The target is proteasome assembly chaperone 3 from Leotiomycetes.

Target sequence: MENQREIITKPIELSFPLPLAPETQVRVQLTIRAKYILLYLTTTSIGDTSVLPPLGSFVYALPDRINTTQTISTPLCQNEYSIDLTTRLAKIFARKSQKPVYVGNSISFASAGMGGTSEEEIEGLRMIVGTVMKEIDSHESSA

Starting antibody Fv, numbered sequentially along each chain: VH: QITLKESGPTLVKPTQTLTLTCTVSGFSLTDYRDHWIRQPPGKALEWLGVINYAGKTYYNAAFMSRLTITKDNSKNQVVLTMNNMDPVDTATYYCARSDDSSFYFSYWGQGTLVTVSS VL: DIQMTQSPSSLSASVGDRVTITCKASQDIYGFLAWYQQKPGKAPKLLIYDAADRYTGVPDRFSGSGYGTDFTFTISSLQPEDIATYFCQQDAQIPWTFGQGTKLEIK

Co-folded model of the target and the binder:
């Protein structure tokens, strides 16, 4: 039997450009553990090193013990512009993984261009979810 | 209280241009997206397009050659223009608002039936 | 475009029955699915979003489940006021697309 401490791997770090704004990079840090998942999401602009990312929102979600097809969430840090998206992501990932999930999110679609748009938000969200789900599915296949 | 209300003609002849107005209250069009969705009698809903807070539009490719959505933030109005109407375009037309960071529709107008016939 | 296929197309049940409606997406929509109730002559009313979350004010008898391509909507104990057509909708990819609907009648 392998030592559980030795199986713990480094966080998965990913970066990809937004499809409609390639100068904006989505940064993903994903930690998958036996008992929880931790996800950090932010955006960076090429050549913009003078601005610290905003704090964003931080949400904890888990499957409901009583209604196991449901999820519950608790905001740990709220930003009015990101809390709804962060909560949505945390619940989706908790439902899929059936584990507690922590999501920190400071993604800004506005930095993707002149005033963020519905199309940029849709494509960005879809890529984030698809990318993270591939990593979660890959981890579950290895187990 | 959040409301949306569609207004415009209920009868249009083939080849004519349809113009519908959505008047909103209880929220600002500078903060939210407004969508147009239609439902032919007895058929599924069809999403037509959206105008976002900054005035940018996205259209369903099936309609985009005939479709224009504009807005006037100071009048709380969103306008749908659809060219070259055909009898198959007979439907109830709705305007709707999606919630922040989502694209499901929590607020709908009552809808207006537009009949396209000779 | 992502096609949403509902079944059954119509359903008749008694008050108190458990009712189940399914929705299948033509490709992975993850958890981005909503359910609506539409009564004759009225606009749709949002019941469920993100596959399983009840919208504000929606009674507990309405629930949803599923992930990926296969989704289920359930009314745990049918009430007389639940006579309506029910639609699923994906919000994963433009254009947003809807199921054909399931007409629910009460005997």
């Amino acid at each position: 039997m392998e030592n559980q401490r030795e199986i713990i791997t480094k966080p998965i770090e990913l970066s990809f450009p937004l499809p409609l704004a390639p100068e904006t990079q989505v940064r993903v840090q994903l930690t998958i553990r036996a008992k929880y998942i931790l996800l950090y999401l932010t955006t960076t602009s090429i050549g913009d090193t003078s601005v610290l990312p905003p704090l964003g929102s931080f949400v904890y979600a888990l499957p409901d013990r009583i209604n196991t097809t449901q999820t519950i969430s608790t905001p740990l840090c709220q930003n009015e512009y990101s809390i709804d998206l962060t909560t949505r992501l945390a619940k989706i990932f908790a439902r899929k993984s059936q584990k507690p999930v922590y999501v920190g999110n400071s993604i800004s679609f506005a930095s993707a261009g002149m005033g963020g748009t519905s199309e940029e938000e849709i494509e960005g969200l879809r890529m984030i979810v698809g990318t993270v789900m591939k990593e979660i599915d890959s981890h579950e296949s290895s187990a | 209280q959040i409301t949306l209300k569609e207004s415009g003609p209920t009868l249009v002849k083939p080849t004519q241009t349809l113009t519908l107005t959505c008047t909103v209250s209880g929220f600002s069009l500078t903060d939210y997206r407004d969508h147009w969705i239609r439902q032919p009698p007895g058929k599924a809903l069809e999403w037509l397009g959206v105008i976002n807070y900054a005035g940018k539009t996205y259209y369903n490719a099936a309609f985009m050659s005939r479709l224009t959505i504009t807005k006037d933030n100071s009048k709380n109005q969103v306008v749908l223009t659809m060219n070259n109407m055909d009898p198959v375009d007979t439907a109830t037309y709705y305007c709707a608002r999606s919630d922040d960071s989502s694209f499901y529709f929590s607020y709908w107008g009552q809808g207006t039936l537009v009949t396209v016939s000779s | 475009d992502i096609q949403m296929t509902q079944s059954p197309s119509s359903l008749s049940a008694s008050v108190g029955d458990r009712v189940t409606i399914t929705c299948k997406a033509s490709q992975d929509i993850y958890g981005f699915l909503a359910w609506y109730q539409q009564k004759p002559g009225k606009a749709p009313k949002l019941l469920i979003y993100d596959a399983a979350d009840r919208y504000t004010g929606v009674p507990d008898r309405f629930s949803g489940s599923g992930y990926g391509t296969d989704f289920t909507f359930t009314i745990s104990s049918l009430q007389p006021e639940d006579i309506a057509t029910y639609f699923c909708q994906q919000d994963a990819q433009i254009p947003w697309t809807f199921g054909q609907g399931t007409k629910l009648e009460i005997k």

All structures and outcomes here were predicted by computation, and none was tested in the lab.

## Design 1: heavy-chain Ser101Trp

Following heavy-chain Ser101Trp, the complex was predicted to be about equally stable. Serine lay against target Leu85 and made a backbone hydrogen bond to target Arg88. Tryptophan preserved these contacts and also reached target Phe109 and Glu121. There was apparently room for the large ring, but the added contact brought no clear benefit, so the starting design stayed.

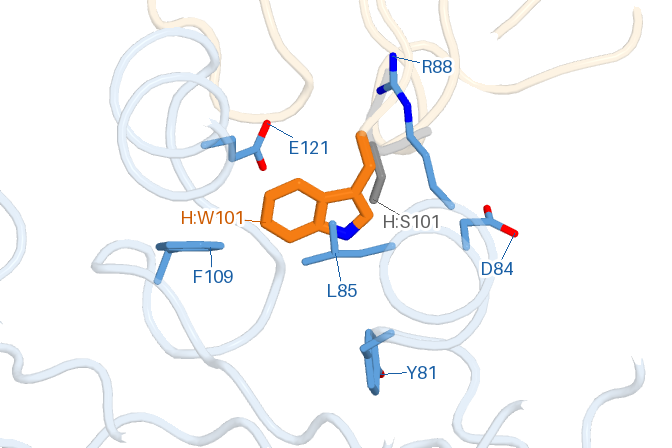
Heavy-chain Ser101Trp, with the old side chain in gray, the new one in orange, and target residues including Leu85, Arg88 and Phe109 in blue. Dashes in these pictures mark polar contacts in a single prediction; a bond that most other predictions lack is treated as absent in the text.

## Design 2: heavy-chain Arg33Asp, light-chain Asp91Gln

Heavy-chain Arg33Asp with light-chain Asp91Gln weakened predicted binding, and neither was kept. The arginine had formed a salt bridge with target Glu121, and the aspartate with target Arg88. Reversing one charge and neutralizing the other probably spoiled these pairings, although the variant could not be placed reliably on the target.

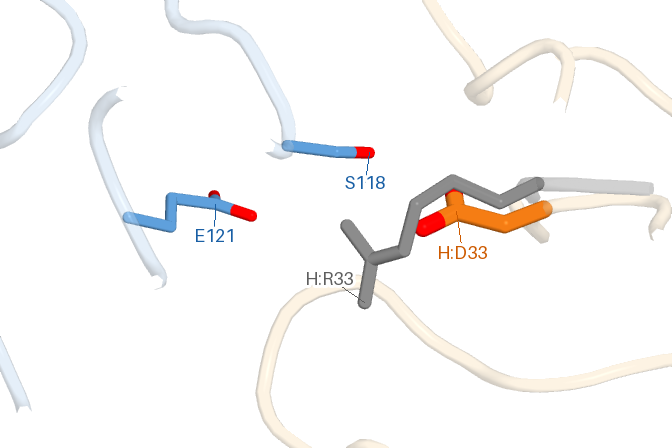
Heavy-chain Arg33Asp, overlaid on the earlier design's pose beside target Ser118 and Glu121.

## Design 3: light-chain Asp53Tyr and Ile94Val

With light-chain Asp53Tyr and Ile94Val, predicted affinity fell far below that of the best design so far, and both were dropped. The aspartate had paired with target Lys91 and Arg95, while the isoleucine rested on target Ile122. Tyrosine cannot form salt bridges, and valine offers less hydrophobic surface. Either loss could have mattered, but the new binding geometry was uncertain.

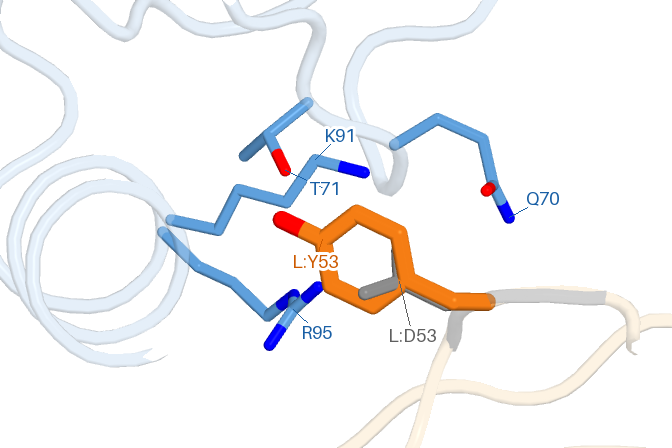
Light-chain Asp53Tyr, overlaid on the earlier design's pose near target Gln70, Lys91 and Arg95.

## Design 4: heavy-chain Asn52Ser and Tyr104Asn

Given heavy-chain Asn52Ser and Tyr104Asn, the antibody was expected to bind worse, so the pair was set aside. The asparagine had only grazed target Gly116, Thr117 and Ser118, and the tyrosine had just brushed target Arg88. Such faint contacts do not explain the decline, and the variant had no dependable pose to inspect.

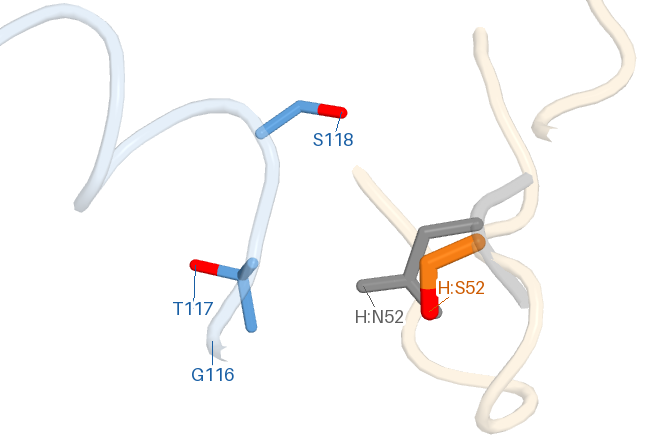
Heavy-chain Asn52Ser beside target Gly116, Thr117 and Ser118.

## Design 5: heavy-chain Tyr58Trp and Phe103Arg

After heavy-chain Tyr58Trp and Phe103Arg, the modelled complex was less stable, and neither replacement went forward. The tyrosine had hydrogen-bonded to target Thr117 and leaned on target Glu119, while the phenylalanine covered target Ser118 and Ile122. The new contacts could not be established. Losing the tyrosine hydroxyl may have hurt, as may putting a charge beside a hydrophobic isoleucine.

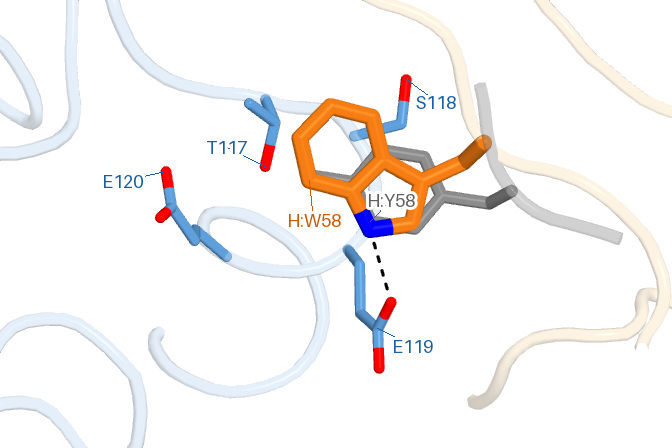
Heavy-chain Tyr58Trp with target Thr117, Ser118, Glu119 and Glu120.

## Design 6: light-chain Gly31Ala

Light-chain Gly31Ala greatly strengthened predicted binding, making this the best design so far. Glycine had made no consistent contact, whereas alanine's methyl group met Ile92 on a target helix. Light-chain Asp50 also came against that isoleucine, and heavy-chain Arg33 gained a hydrogen bond to target Ser118. The methyl probably filled a small hydrophobic gap, and since alanine is less flexible than glycine, it may also have steadied the CDR-L1 loop.

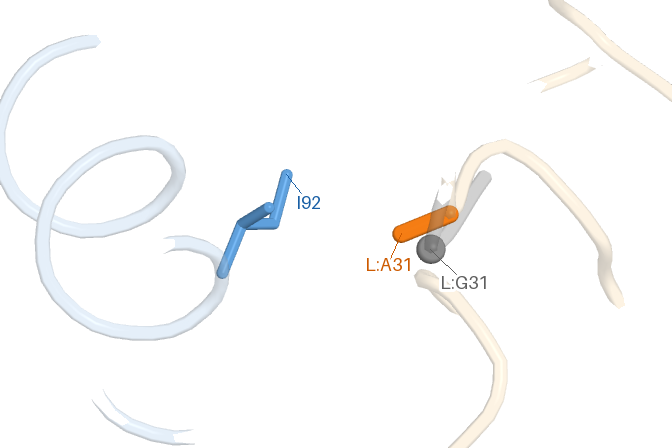
Light-chain Gly31Ala next to target Ile92.

## Design 7: heavy-chain Asp100Gly, light-chain Trp96Phe

For heavy-chain Asp100Gly with light-chain Trp96Phe, computed affinity improved on the best design so far, and both were carried forward. The aspartate, in CDR-H3, had sat near the like charge of target Glu121. Glycine removed that charge and only skimmed target Asp84 and Glu121. Phenylalanine maintained tryptophan's contact with target Ile122.

Neighboring heavy-chain Ser101 gained hydrogen bonds to target Asp84. Heavy-chain Tyr58 shifted its hydrogen bond from target Thr117 to Glu119, and heavy-chain Arg33 lost its bond to target Ser118. Relief of repulsion is a plausible explanation for the gain, but neither replacement was tried alone.

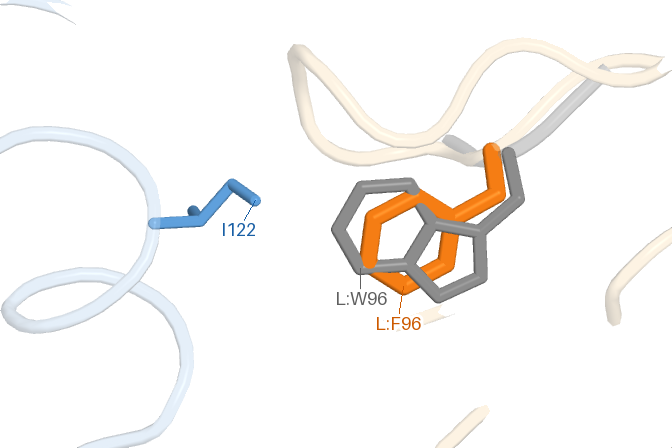
Light-chain Trp96Phe beside target Ile122.

## Design 8: heavy-chain Lys56Ile, light-chain Ala92Lys

Once heavy-chain Lys56Ile and light-chain Ala92Lys were made, the antibody was predicted to bind far worse, and both were discarded. Heavy-chain Lys56 had lightly touched target Met114 and Thr117, and isoleucine found no lasting contact. Light-chain Ala92 had made a backbone hydrogen bond to target Arg126, whereas lysine pressed a positive charge against that arginine. Repulsion may have contributed, along with the loss of hydrogen bonds from the heavy chain to target Asp84 and Glu119.

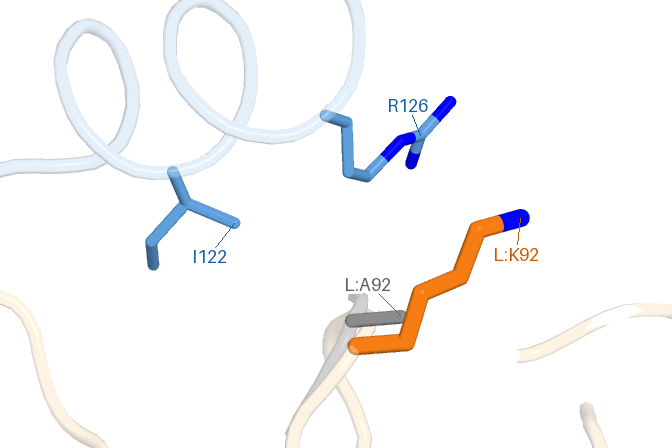
Light-chain Ala92Lys with target Ile122 and Arg126.

## Design 9: light-chain Asp50Gly and Asp91Ser

Following light-chain Asp50Gly and Asp91Ser, the predicted complex was far less stable, so both aspartates stayed. Each had formed a salt bridge with target Arg88. Glycine retained only a backbone hydrogen bond to target Arg95, and serine scarcely reached target Ile122. Heavy-chain Ser101 also lost hydrogen bonds, and light-chain Asp53 lost its salt bridge to target Arg95. This suggests that the acidic groups around target Arg88 anchored a wider polar network.

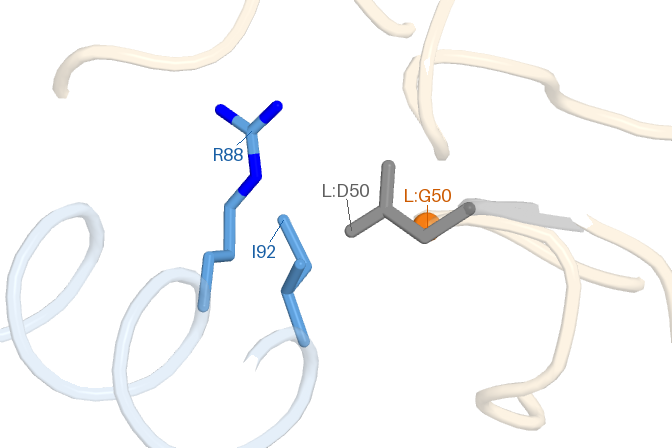
Light-chain Asp50Gly near target Arg88 and Ile92.

## Design 10: heavy-chain Asp31Arg

Heavy-chain Asp31Arg left predicted binding essentially unchanged and was not adopted. The aspartate, in CDR-H1, had no regular partner, while arginine formed a salt bridge with target Glu80. Light-chain Gln93 also gained a hydrogen bond to target Arg126. The cost of ordering a long side chain and stripping away its water may have offset the new attraction.

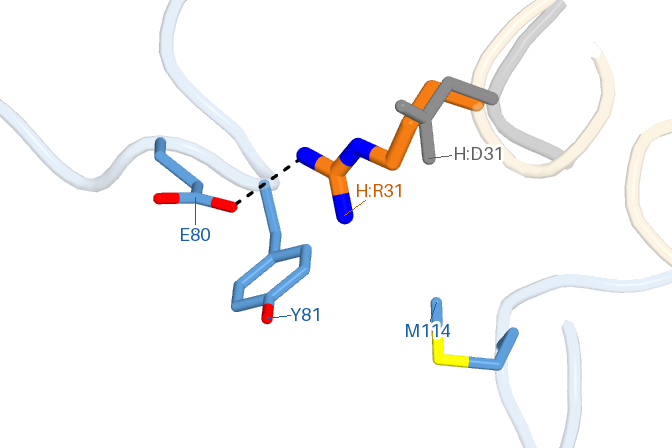
Heavy-chain Asp31Arg with target Glu80, Tyr81 and Met114.

## Design 11: heavy-chain Phe103Ile

With heavy-chain Phe103Ile, modelled affinity declined from the best design so far, and phenylalanine was retained. Its ring had spanned target Ser118 and Ile122, but isoleucine reached only the latter. Heavy-chain Tyr58 lost its hydrogen bond to target Glu119, though light-chain Phe32 gained contact with target Arg126. Hydrophobicity alone seemed insufficient here, perhaps because a broad ring covers this helix better.

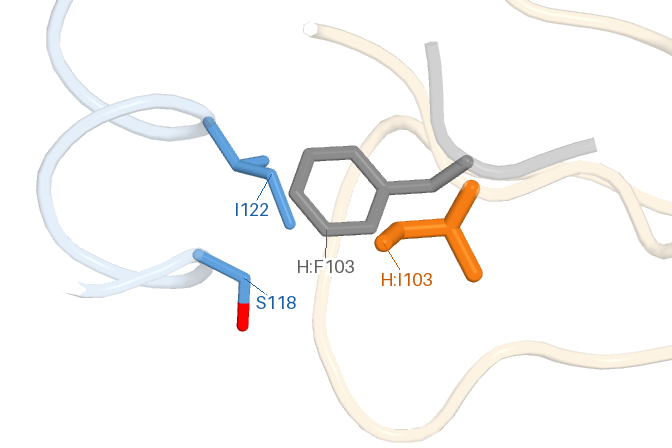
Heavy-chain Phe103Ile beside target Ser118 and Ile122.

## Design 12: heavy-chain Tyr58Asp, light-chain Tyr30Leu

Given heavy-chain Tyr58Asp and light-chain Tyr30Leu, the antibody was expected to bind better, and it became the best design so far. Heavy-chain Tyr58 had hydrogen-bonded to target Glu119. Aspartate instead bonded to the backbone of target Ser118 and Glu119, despite the glutamate's like charge. These residues begin a helix, where free backbone NH groups often welcome a short hydrogen-bond acceptor.

Leucine lay against target Arg126, Val129 and Gly130, as light-chain Tyr30 had, and light-chain Phe32 gained contact with target Arg126. Either replacement, or both, could account for the improvement.

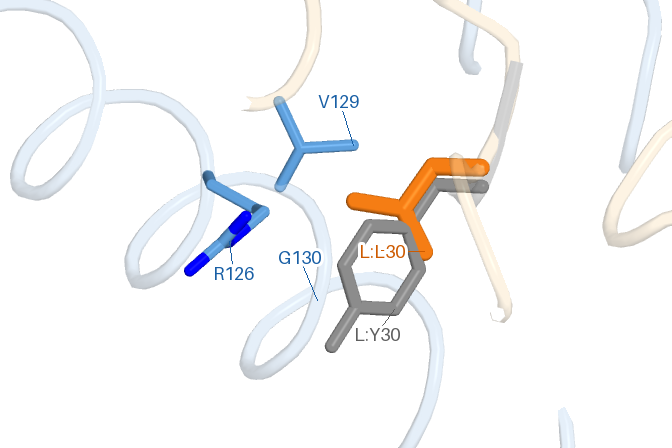
Light-chain Tyr30Leu with target Arg126, Val129 and Gly130.

## Design 13: heavy-chain Tyr53Leu and Asp58Asn

After heavy-chain Tyr53Leu and Asp58Asn, the computed complex was about as stable as before, and neither was kept. The tyrosine had made only glancing contact with target Glu121, and leucine made none that persisted. Asparagine preserved the bonds to the backbone of target Ser118 and Glu119 without the like charge, while light-chain Asp50 slipped away from target Ile92. These effects were presumably small or cancelled out.

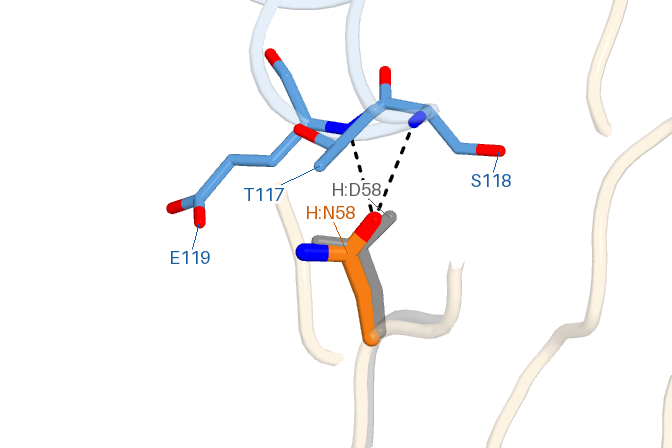
Heavy-chain Asp58Asn near target Thr117, Ser118 and Glu119.

## Design 14: heavy-chain Asp58Asn

Heavy-chain Asp58Asn alone left predicted binding about the same, so aspartate remained. Both side chains touched target Glu119 and hydrogen-bonded to the backbone of target Ser118 and Glu119. Removing the negative charge brought no clear gain, suggesting that hydrogen-bond geometry mattered more than charge at this position.

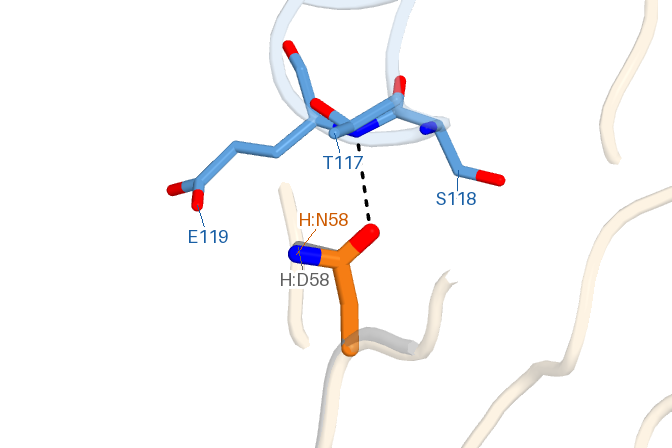
Heavy-chain Asp58Asn as a single replacement, with target Thr117, Ser118 and Glu119.

## What the predictions favor

Design 12 was the best overall, with far better predicted binding than the start. It carried heavy-chain Tyr58Asp and Asp100Gly, plus light-chain Tyr30Leu, Gly31Ala and Trp96Phe.

Final sequences: VH: QITLKESGPTLVKPTQTLTLTCTVSGFSLTDYRDHWIRQPPGKALEWLGVINYAGKTDYNAAFMSRLTITKDNSKNQVVLTMNNMDPVDTATYYCARSDGSSFYFSYWGQGTLVTVSS VL: DIQMTQSPSSLSASVGDRVTITCKASQDILAFLAWYQQKPGKAPKLLIYDAADRYTGVPDRFSGSGYGTDFTFTISSLQPEDIATYFCQQDAQIPFTFGQGTKLEIK

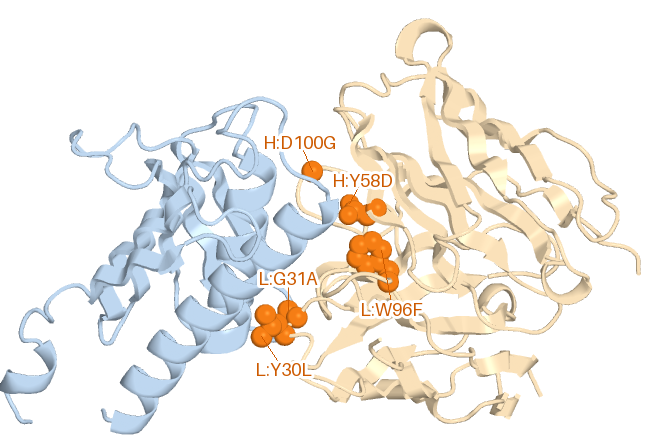
The final complex, with the target in pale blue, the antibody in pale orange, and side chains that differ from the start as orange spheres.

The predictions favor a binder that matches the charges on this target's helices. Light-chain Asp50 and Asp91 face target Arg88, light-chain Asp53 faces target Lys91 and Arg95, and heavy-chain Arg33 faces target Glu121. Every design that removed any of these fared worse, though each was changed only as part of a pair.

They also favor close hydrophobic contact, most clearly from alanine at light-chain position 31 against target Ile92. Around target Ile122, the preferred set is an aromatic ring at heavy-chain position 103 alongside light-chain Ile94 and Phe96, while light-chain Leu30 and Phe32 cover target Val129. Aspartate or asparagine suits heavy-chain position 58, where either can bond to the target backbone.

The models argue against stripping the acidic partners from target Arg88 and, on the evidence of paired replacements, against a positive charge at light-chain position 92 or a negative one at heavy-chain position 100. Extra contacts from heavy-chain positions 31 and 101 offered no clear predicted advantage.